# Nanobody substitutions against a bacterial galactosyldiacylglycerol synthase

The target is a bacterial galactosyldiacylglycerol synthase, possibly just one domain of it.

Target sequence: MITLREKDSGKLIGSITESDLKILIDALEEESSTDQDYYVDAATLDKIQEDTPYAVNTVTLLRAALGSNEGIDIVWSRG

Starting nanobody, numbered sequentially along the chain: QVQLQESGGGLVQAGGSLRLSCAASGNSDELYLLGWYRQAPGKEREFVAAIADTGRAFYADSVKGRFTISRDNAKNTVYLQMNSLKPEDTAVYYCASLPWGYWGQGTQVTVSS

A model of the two together, with the target as the first chain:
């Protein structure tokens, strides 16, 4: 079980599977990125949803967490 | 922990309407995103709709325009208004708390032709 949270606030986003985490990381690592601080925006979520229709649960969690913000920084933990 | 109780299922003719309700209780961080999944016989459970405590709604493409999700934050109750129902909508509908993947016992919706 993988737990997603907003980096700054620590706010719970939700839990996802290991395979959904891989989908998310692969999509985010296609951008110029740094270590463990993953930045998520609406464009990335749109692409994940388009490319991976079965990942709707993870995309919906992240869209809800994103709200009206341009993007959010997320962190994940196992367990 | 999280408690979810669905109601409102039943038998309806194609083209008809039903309104599902879900009473939810639990910690606020677990209730910020509530929604509905459904599972038809022989199929995997699929996402239908979700609504955040901000009121922002999300829909599967297959139900967009026909279903409307809403919530009453004071009561932590979520509603799914289902219009223009099709036989393909026949399924057990589960209320869910999406952050940790809790869901209720389900309510049967059957749409006859």
């Amino acid at each position: 079980m993988i737990t997603l949270r907003e980096k700054d606030s620590g706010k719970l986003i939700g839990s996802i599977t290991e395979s959904d985490l891989k989908i998310l990381i692969d999509a985010l690592e296609e951008e110029s990125s740094t270590d463990q601080d993953y930045y998520v925006d609406a464009a990335t979520l749109d692409k994940i949803q388009e490319d991976t229709p079965y990942a709707v649960n993870t995309v919906t969690l992240l869209r809800a967490a994103l709200g009206s913000n341009e993007g959010i920084d997320i962190v994940w933990s196992r367990g | 922990q999280v408690q979810l109780q669905e109601s409102g299922g039943g038998l309806v003719q194609a083209g008809g309407s039903l309104r599902l309700s879900c009473a939810a209780s639990g910690n606020s961080d677990e209730l910020y995103l509530l929604g509905w999944y459904r599972q038809a016989p022989g199929k995997e459970r699929e996402f239908v709709a979700a609504i955040a405590d901000t009121g922002r709604a999300f829909y599967a493409d297959s139900v967009k325009g026909r279903f409307t999700i809403s919530r009453d934050n004071a009561k932590n109750t979520v509603y799914l208004q289902m219009n223009s129902l099709k036989p393909e909508d026949t399924a057990v509908y589960y209320c869910a708390s999406l952050p940790w993947g809790y869901w209720g016992q389900g309510t049967q919706v059957t749409v006859s032709s």

Every structure here is a prediction, and every effect on binding is computed from those structures rather than measured.

## CDR1 and its partner loops

Q: What does Y32F/L33V do to the starting nanobody?

A: It is far inferior by the score, with no reliable pose. In the starting design, CDR1 residue Y32 lies against the target's strand residue I13 and hydrogen-bonds to its backbone, while L33 rests on the target helix at T60, L61 and A64. Phenylalanine lacks the hydroxyl and valine has less reach, so either could be responsible.

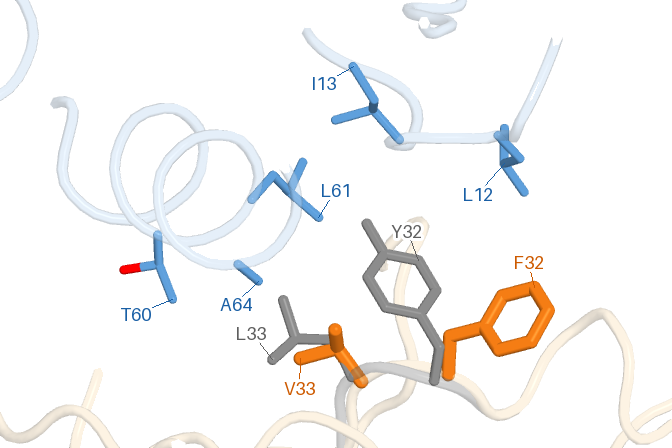
Y32F/L33V overlaid on the earlier pose near target L12, I13, T60, L61 and A64, with old side chains gray, new ones orange and target residues blue. In every panel, a dashed line is a polar contact in that particular model; the text counts only contacts that most of the models share.

Q: How does L33F/P99S fare?

A: The pair is predicted to be strongly deleterious, and no convincing complex forms. Phenylalanine may be too bulky for the spot L33 fills on the helix. In CDR3, P99 hydrogen-bonds through its backbone to target S15, and serine could loosen that loop.

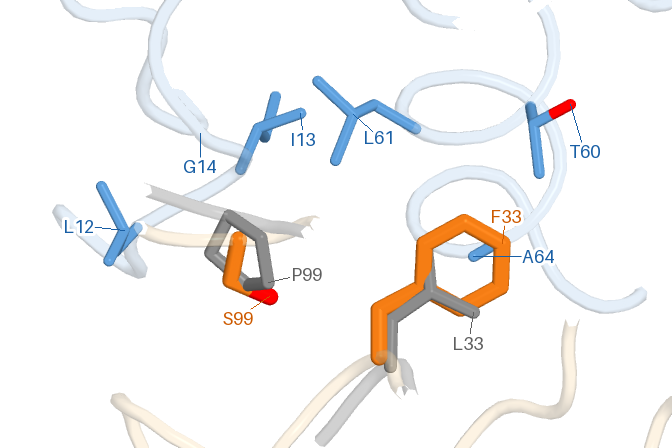
L33F/P99S placed on the earlier pose, beside target L12, I13, G14, T60, L61 and A64.

Q: What about Y32D/L33G?

A: This mutant is far inferior by the score and cannot be placed with confidence. It strips away both the ring against target I13 and the leucine against the helix, probably leaving little nonpolar surface to bury.

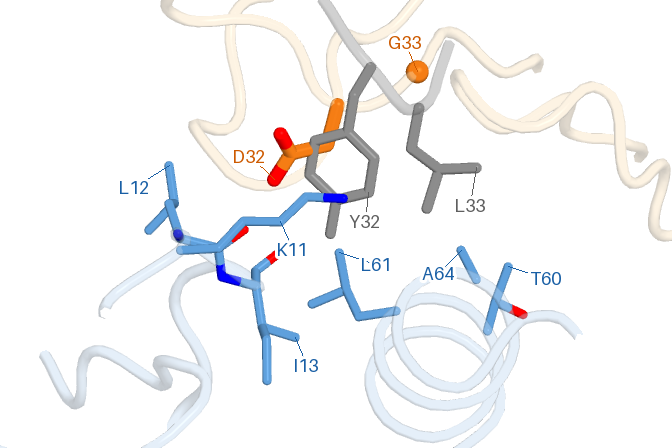
Y32D/L33G on the earlier pose, with target K11, L12, I13, T60, L61 and A64.

Q: And if Y32D comes with a CDR2 substitution, as Y32D/F58L?

A: The predicted effect is strongly deleterious, again without a trustworthy pose. F58 normally covers target T60, R63 and A64. Leucine preserves its nonpolar character, whereas aspartate puts a charge beside target I13, making Y32D the likelier cause.

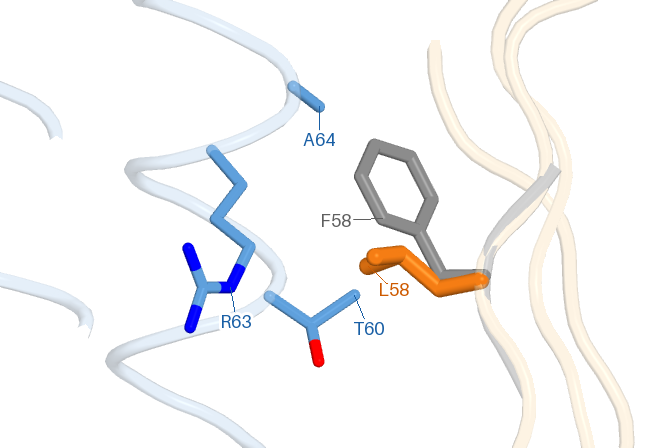
F58L superimposed on the earlier pose, facing target T60, R63 and A64.

## CDR3 and CDR2

Q: What follows from P99Q/W100Y?

A: The mutant is far inferior by the score, and its placement is uncertain. P99 holds the backbone link to target S15, and W100 spreads over target M1, T3, L12 and S15. A flexible, polar glutamine may support this loop poorly, but its effect cannot be separated from the tyrosine's.

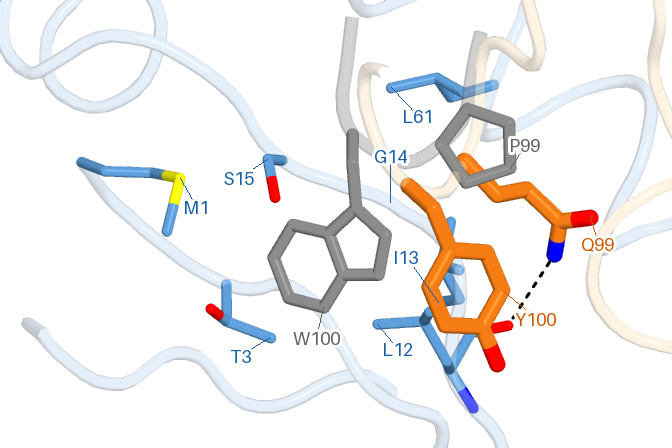
P99Q/W100Y with target M1, T3, L12, I13, G14, S15 and L61.

Q: What does R56L/L98Y do?

A: It is predicted to be strongly deleterious, yielding no dependable pose. Leucine cannot make the side-chain hydrogen bonds available to R56, which reaches the backbone of target R63 and G67. L98 only grazes target T60 and L61, yet a tyrosine there might crowd the helix.

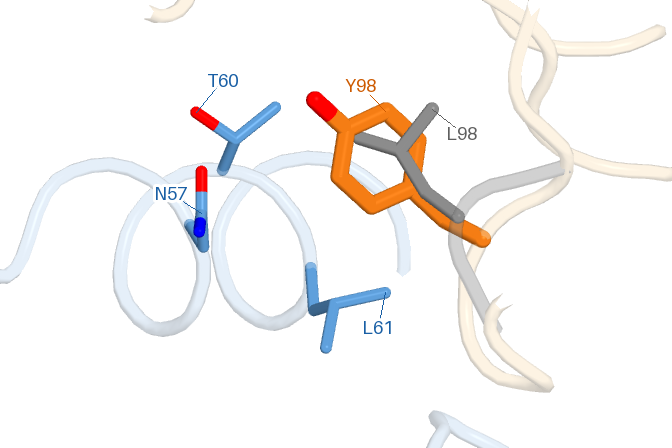
L98Y set on the earlier pose near target N57, T60 and L61.

Q: How does A50W/P99H compare with the start?

A: By the score it is far inferior, with no settled binding mode. A50, in CDR2, just brushes target T60, and tryptophan may not fit there. Histidine meanwhile puts a polar ring at the backbone link to target S15. The starting design is still the running best.

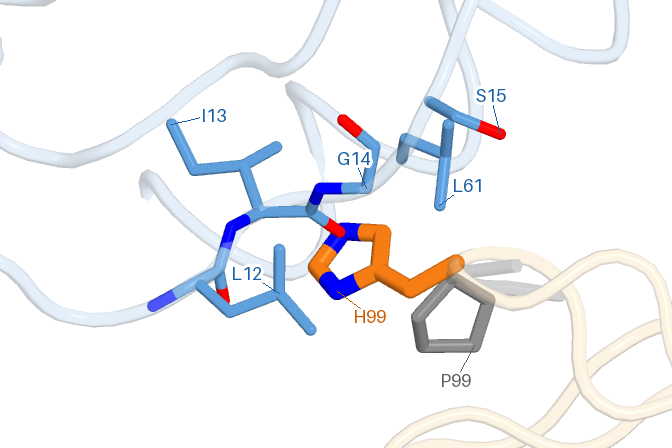
P99H overlaid on the earlier pose, with target L12, I13, G14, S15 and L61.

## CDR1 between strand and helix

Q: What happens with D29E/Y32W?

A: This mutant is superior by the score and becomes the running best. D29 simply lay against target L12; the longer E29 keeps that contact and forms a salt bridge with target R5. Where Y32 engaged only I13, W32 touches target K11, I13, A64 and A65 and hydrogen-bonds to the backbone of L12 and I13, spanning strand and helix.

Elsewhere, R56 trades its hydrogen bond to target R63 for packing on G67, and F58 lets go of target T60. Both substitutions add contacts, so neither can take sole credit.

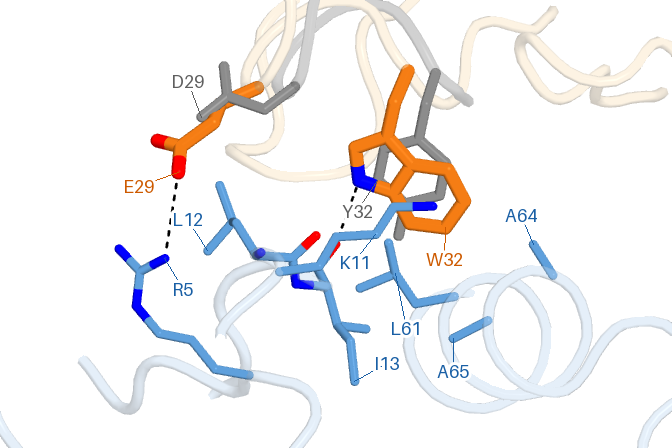
D29E/Y32W among target R5, K11, L12, I13, L61, A64 and A65.

Q: Starting from there, what is the effect of W32Y/R56I?

A: It is predicted to be roughly neutral, so the running best stands. Y32 falls back to engaging target I13 alone, and I56 only skims target G67, losing the arginine's hydrogen bond. F58 regains target T60 and W100 picks up target T3, while L98 loses T60. Gains may offset losses; in this setting, neither W32 nor R56 is essential.

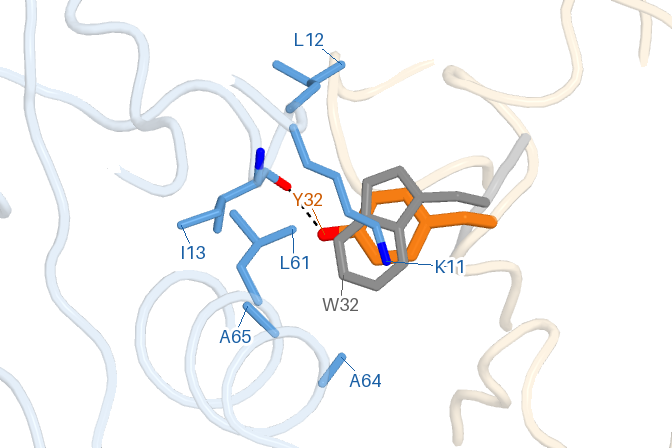
W32Y beside target K11, L12, I13, L61, A64 and A65.

## CDR3 near the target's N-terminus

Q: How does the running best respond to E29S/W100D?

A: The change is predicted to be strongly deleterious, and no credible pose emerges. Serine cannot form the salt bridge to target R5. Aspartate replaces the ring lying on target M1, L12 and S15 with a charge, which may be costly beside nonpolar residues.

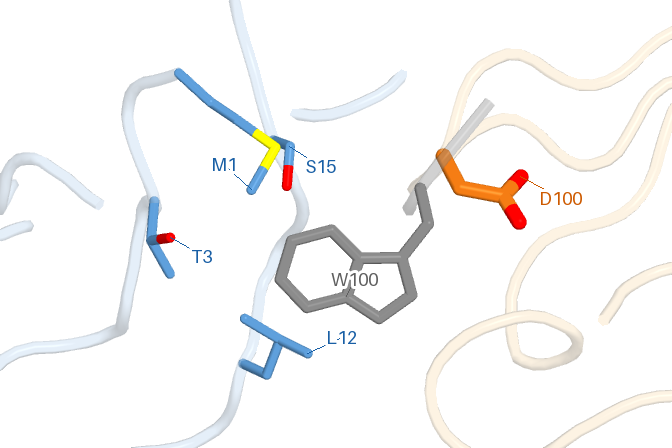
W100D with target M1, T3, L12 and S15.

Q: And to A50L/W100H?

A: The mutant is inferior by the score. L50 now presses on target T60, and H100 keeps target L12 and hydrogen-bonds to S15, though it loses M1. In the framework, however, Y37 stops packing against target N57, and F47 leaves target V56 and T60. The larger residue at 50 may push the helix away from the framework, though the pair does not prove it.

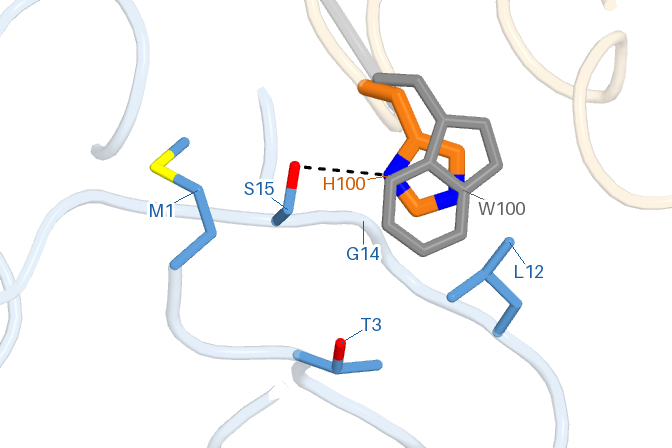
W100H alongside target M1, T3, L12, G14 and S15.

## The face against the target helix

Q: What comes of L33Y/F58K?

A: It is far inferior by the score, lacking a reliable pose. Tyrosine may overfill the place where L33 meets target L61 and A64. Lysine replaces the ring on target R63 and A64, bringing a positive charge close to that arginine.

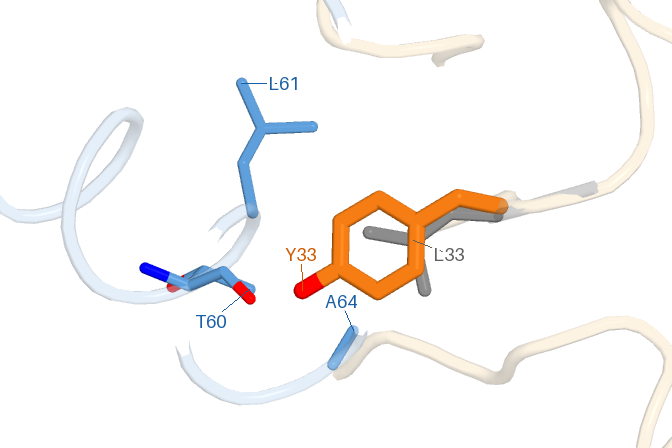
L33Y laid over the earlier pose at target T60, L61 and A64.

Q: What about F58L/W100I?

A: The pair is predicted to be beneficial and is carried into the running best. L58 covers target R63 and A64 just as phenylalanine did. I100 makes no lasting target contact, giving up M1, L12 and S15, and P99 loses one hydrogen bond to target S15. These contacts do not explain the gain. They do show that the tryptophan is dispensable here, and the tolerance of L58 strengthens the earlier suspicion of Y32D.

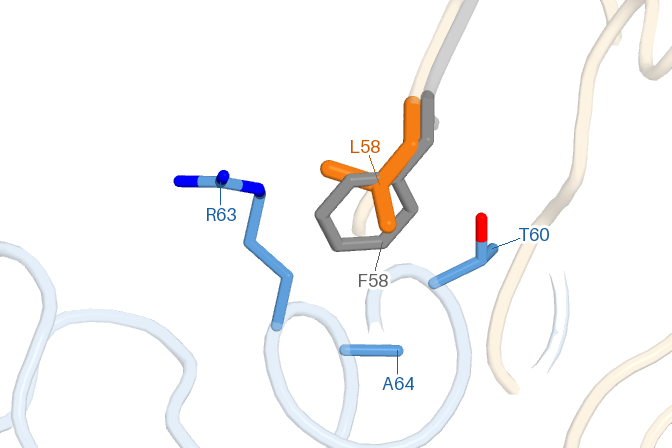
F58L against target T60, R63 and A64.

Q: On that background, how does E29S/L33Y do?

A: It is predicted to be strongly deleterious, with no well-defined complex. The salt bridge to target R5 becomes impossible, and the leucine on target L61 and A64 gives way to a larger ring. Each substitution has already appeared in a mutant without a reliable pose, but neither is tested alone.

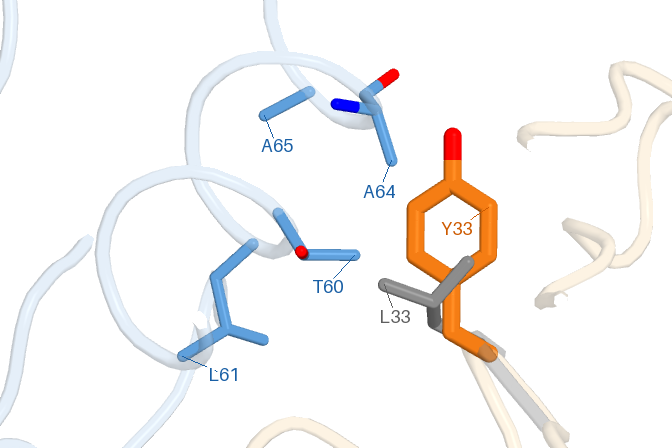
L33Y positioned on the earlier pose near target T60, L61, A64 and A65.

Q: What is the outcome of L33D/R56D?

A: By the score this mutant is far inferior, and its pose is unresolved. Carboxylates replace L33, on target L61 and A64, and R56, on target G67. Burying a charge against the nonpolar helix face is a plausible cost.

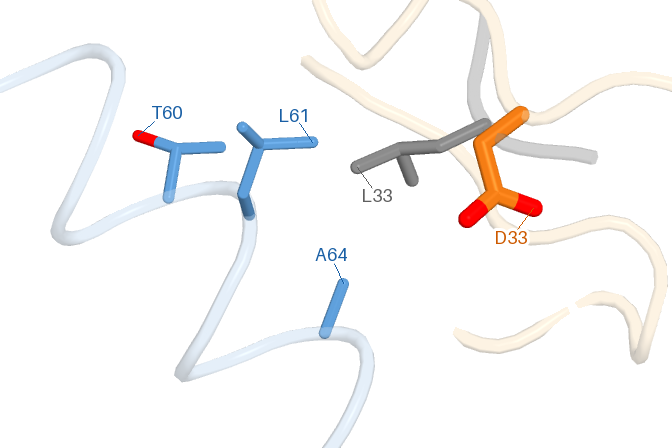
L33D on the earlier pose, facing target T60, L61 and A64.

## CDR2 and CDR3 across helix and strand

Q: What does R56I/P99V bring?

A: It is superior by the score and becomes the running best. I56 rests on target G67 as the arginine did. V99 keeps the backbone-to-backbone hydrogen bond with target S15 and lies against target L12, where proline had touched L61. L58 also gains target T60. Valine is nonpolar and favors extended backbones, which may suit pairing with a strand better than serine, glutamine or histidine do, although R56I could share the credit.

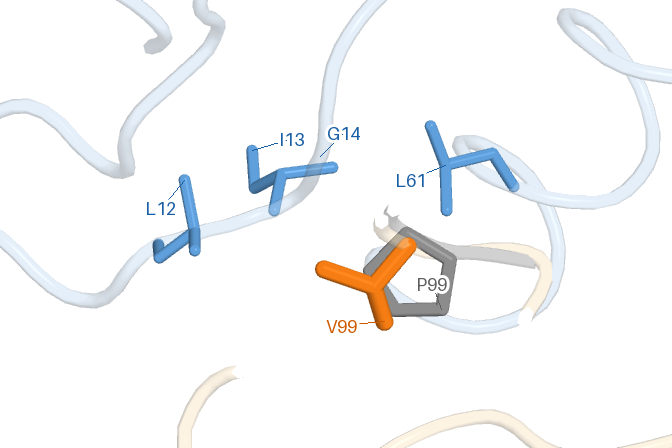
P99V with target L12, I13, G14 and L61.

Q: What does L58F/L98T do?

A: It is predicted to be deleterious, leaving the running best unchanged. F58 touches the same target residues as L58: T60, R63 and A64. The smaller, more polar T98 contacts target L61 instead of T60. The result fits a preference for leucine at 58, but the threonine could equally account for it.

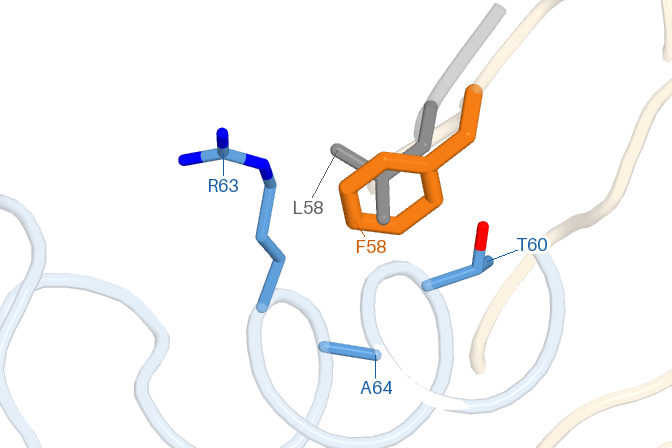
L58F next to target T60, R63 and A64.

## What the target wants

The best design overall carries D29E/Y32W/R56I/F58L/P99V/W100I. It is far superior to the start by the score, and its interface is predicted with confidence.

Its sequence is: QVQLQESGGGLVQAGGSLRLSCAASGNSEELWLLGWYRQAPGKEREFVAAIADTGIALYADSVKGRFTISRDNAKNTVYLQMNSLKPEDTAVYYCASLVIGYWGQGTQVTVSS

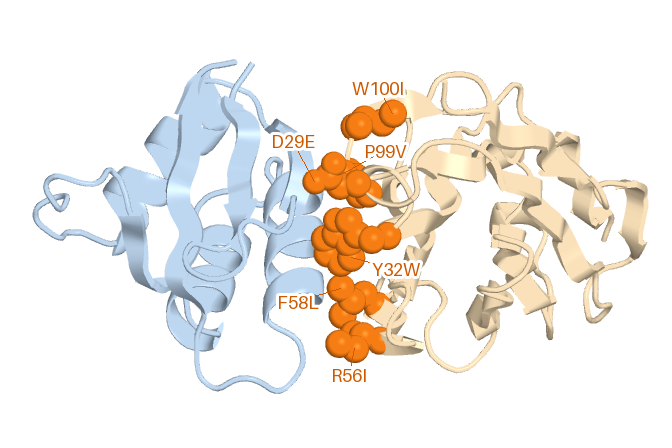
The final complex, with the target pale blue, the binder pale orange and the side chains that differ from the start as orange spheres.

The predictions favor nonpolar side chains of moderate size along the target helix: the binder's L33 on L61 and A64, L58 on T60, R63 and A64, and L98 on T60, with I56 on the nearby G67. Framework Y37 hydrogen-bonds to target N57 and F47 covers target V56 and T60, and keeping binder position 50 small may preserve that fit.

Toward the target strands, they favor glutamate at binder position 29 to reach target R5, and an aromatic hydrogen-bond donor at 32, where tryptophan makes broader contact than tyrosine. Position 99 suits a compact nonpolar residue whose backbone pairs with target S15. Position 100 need not touch the target.

The predictions argue against replacing L33, since every mutant that does so loses its pose. They also disfavor serine at binder position 29, aspartate at 32, 56 or 100, lysine at 58, bulk at 50 and polar residues at 98 or 99. Because every substitution comes paired with another, each of these preferences remains an inference.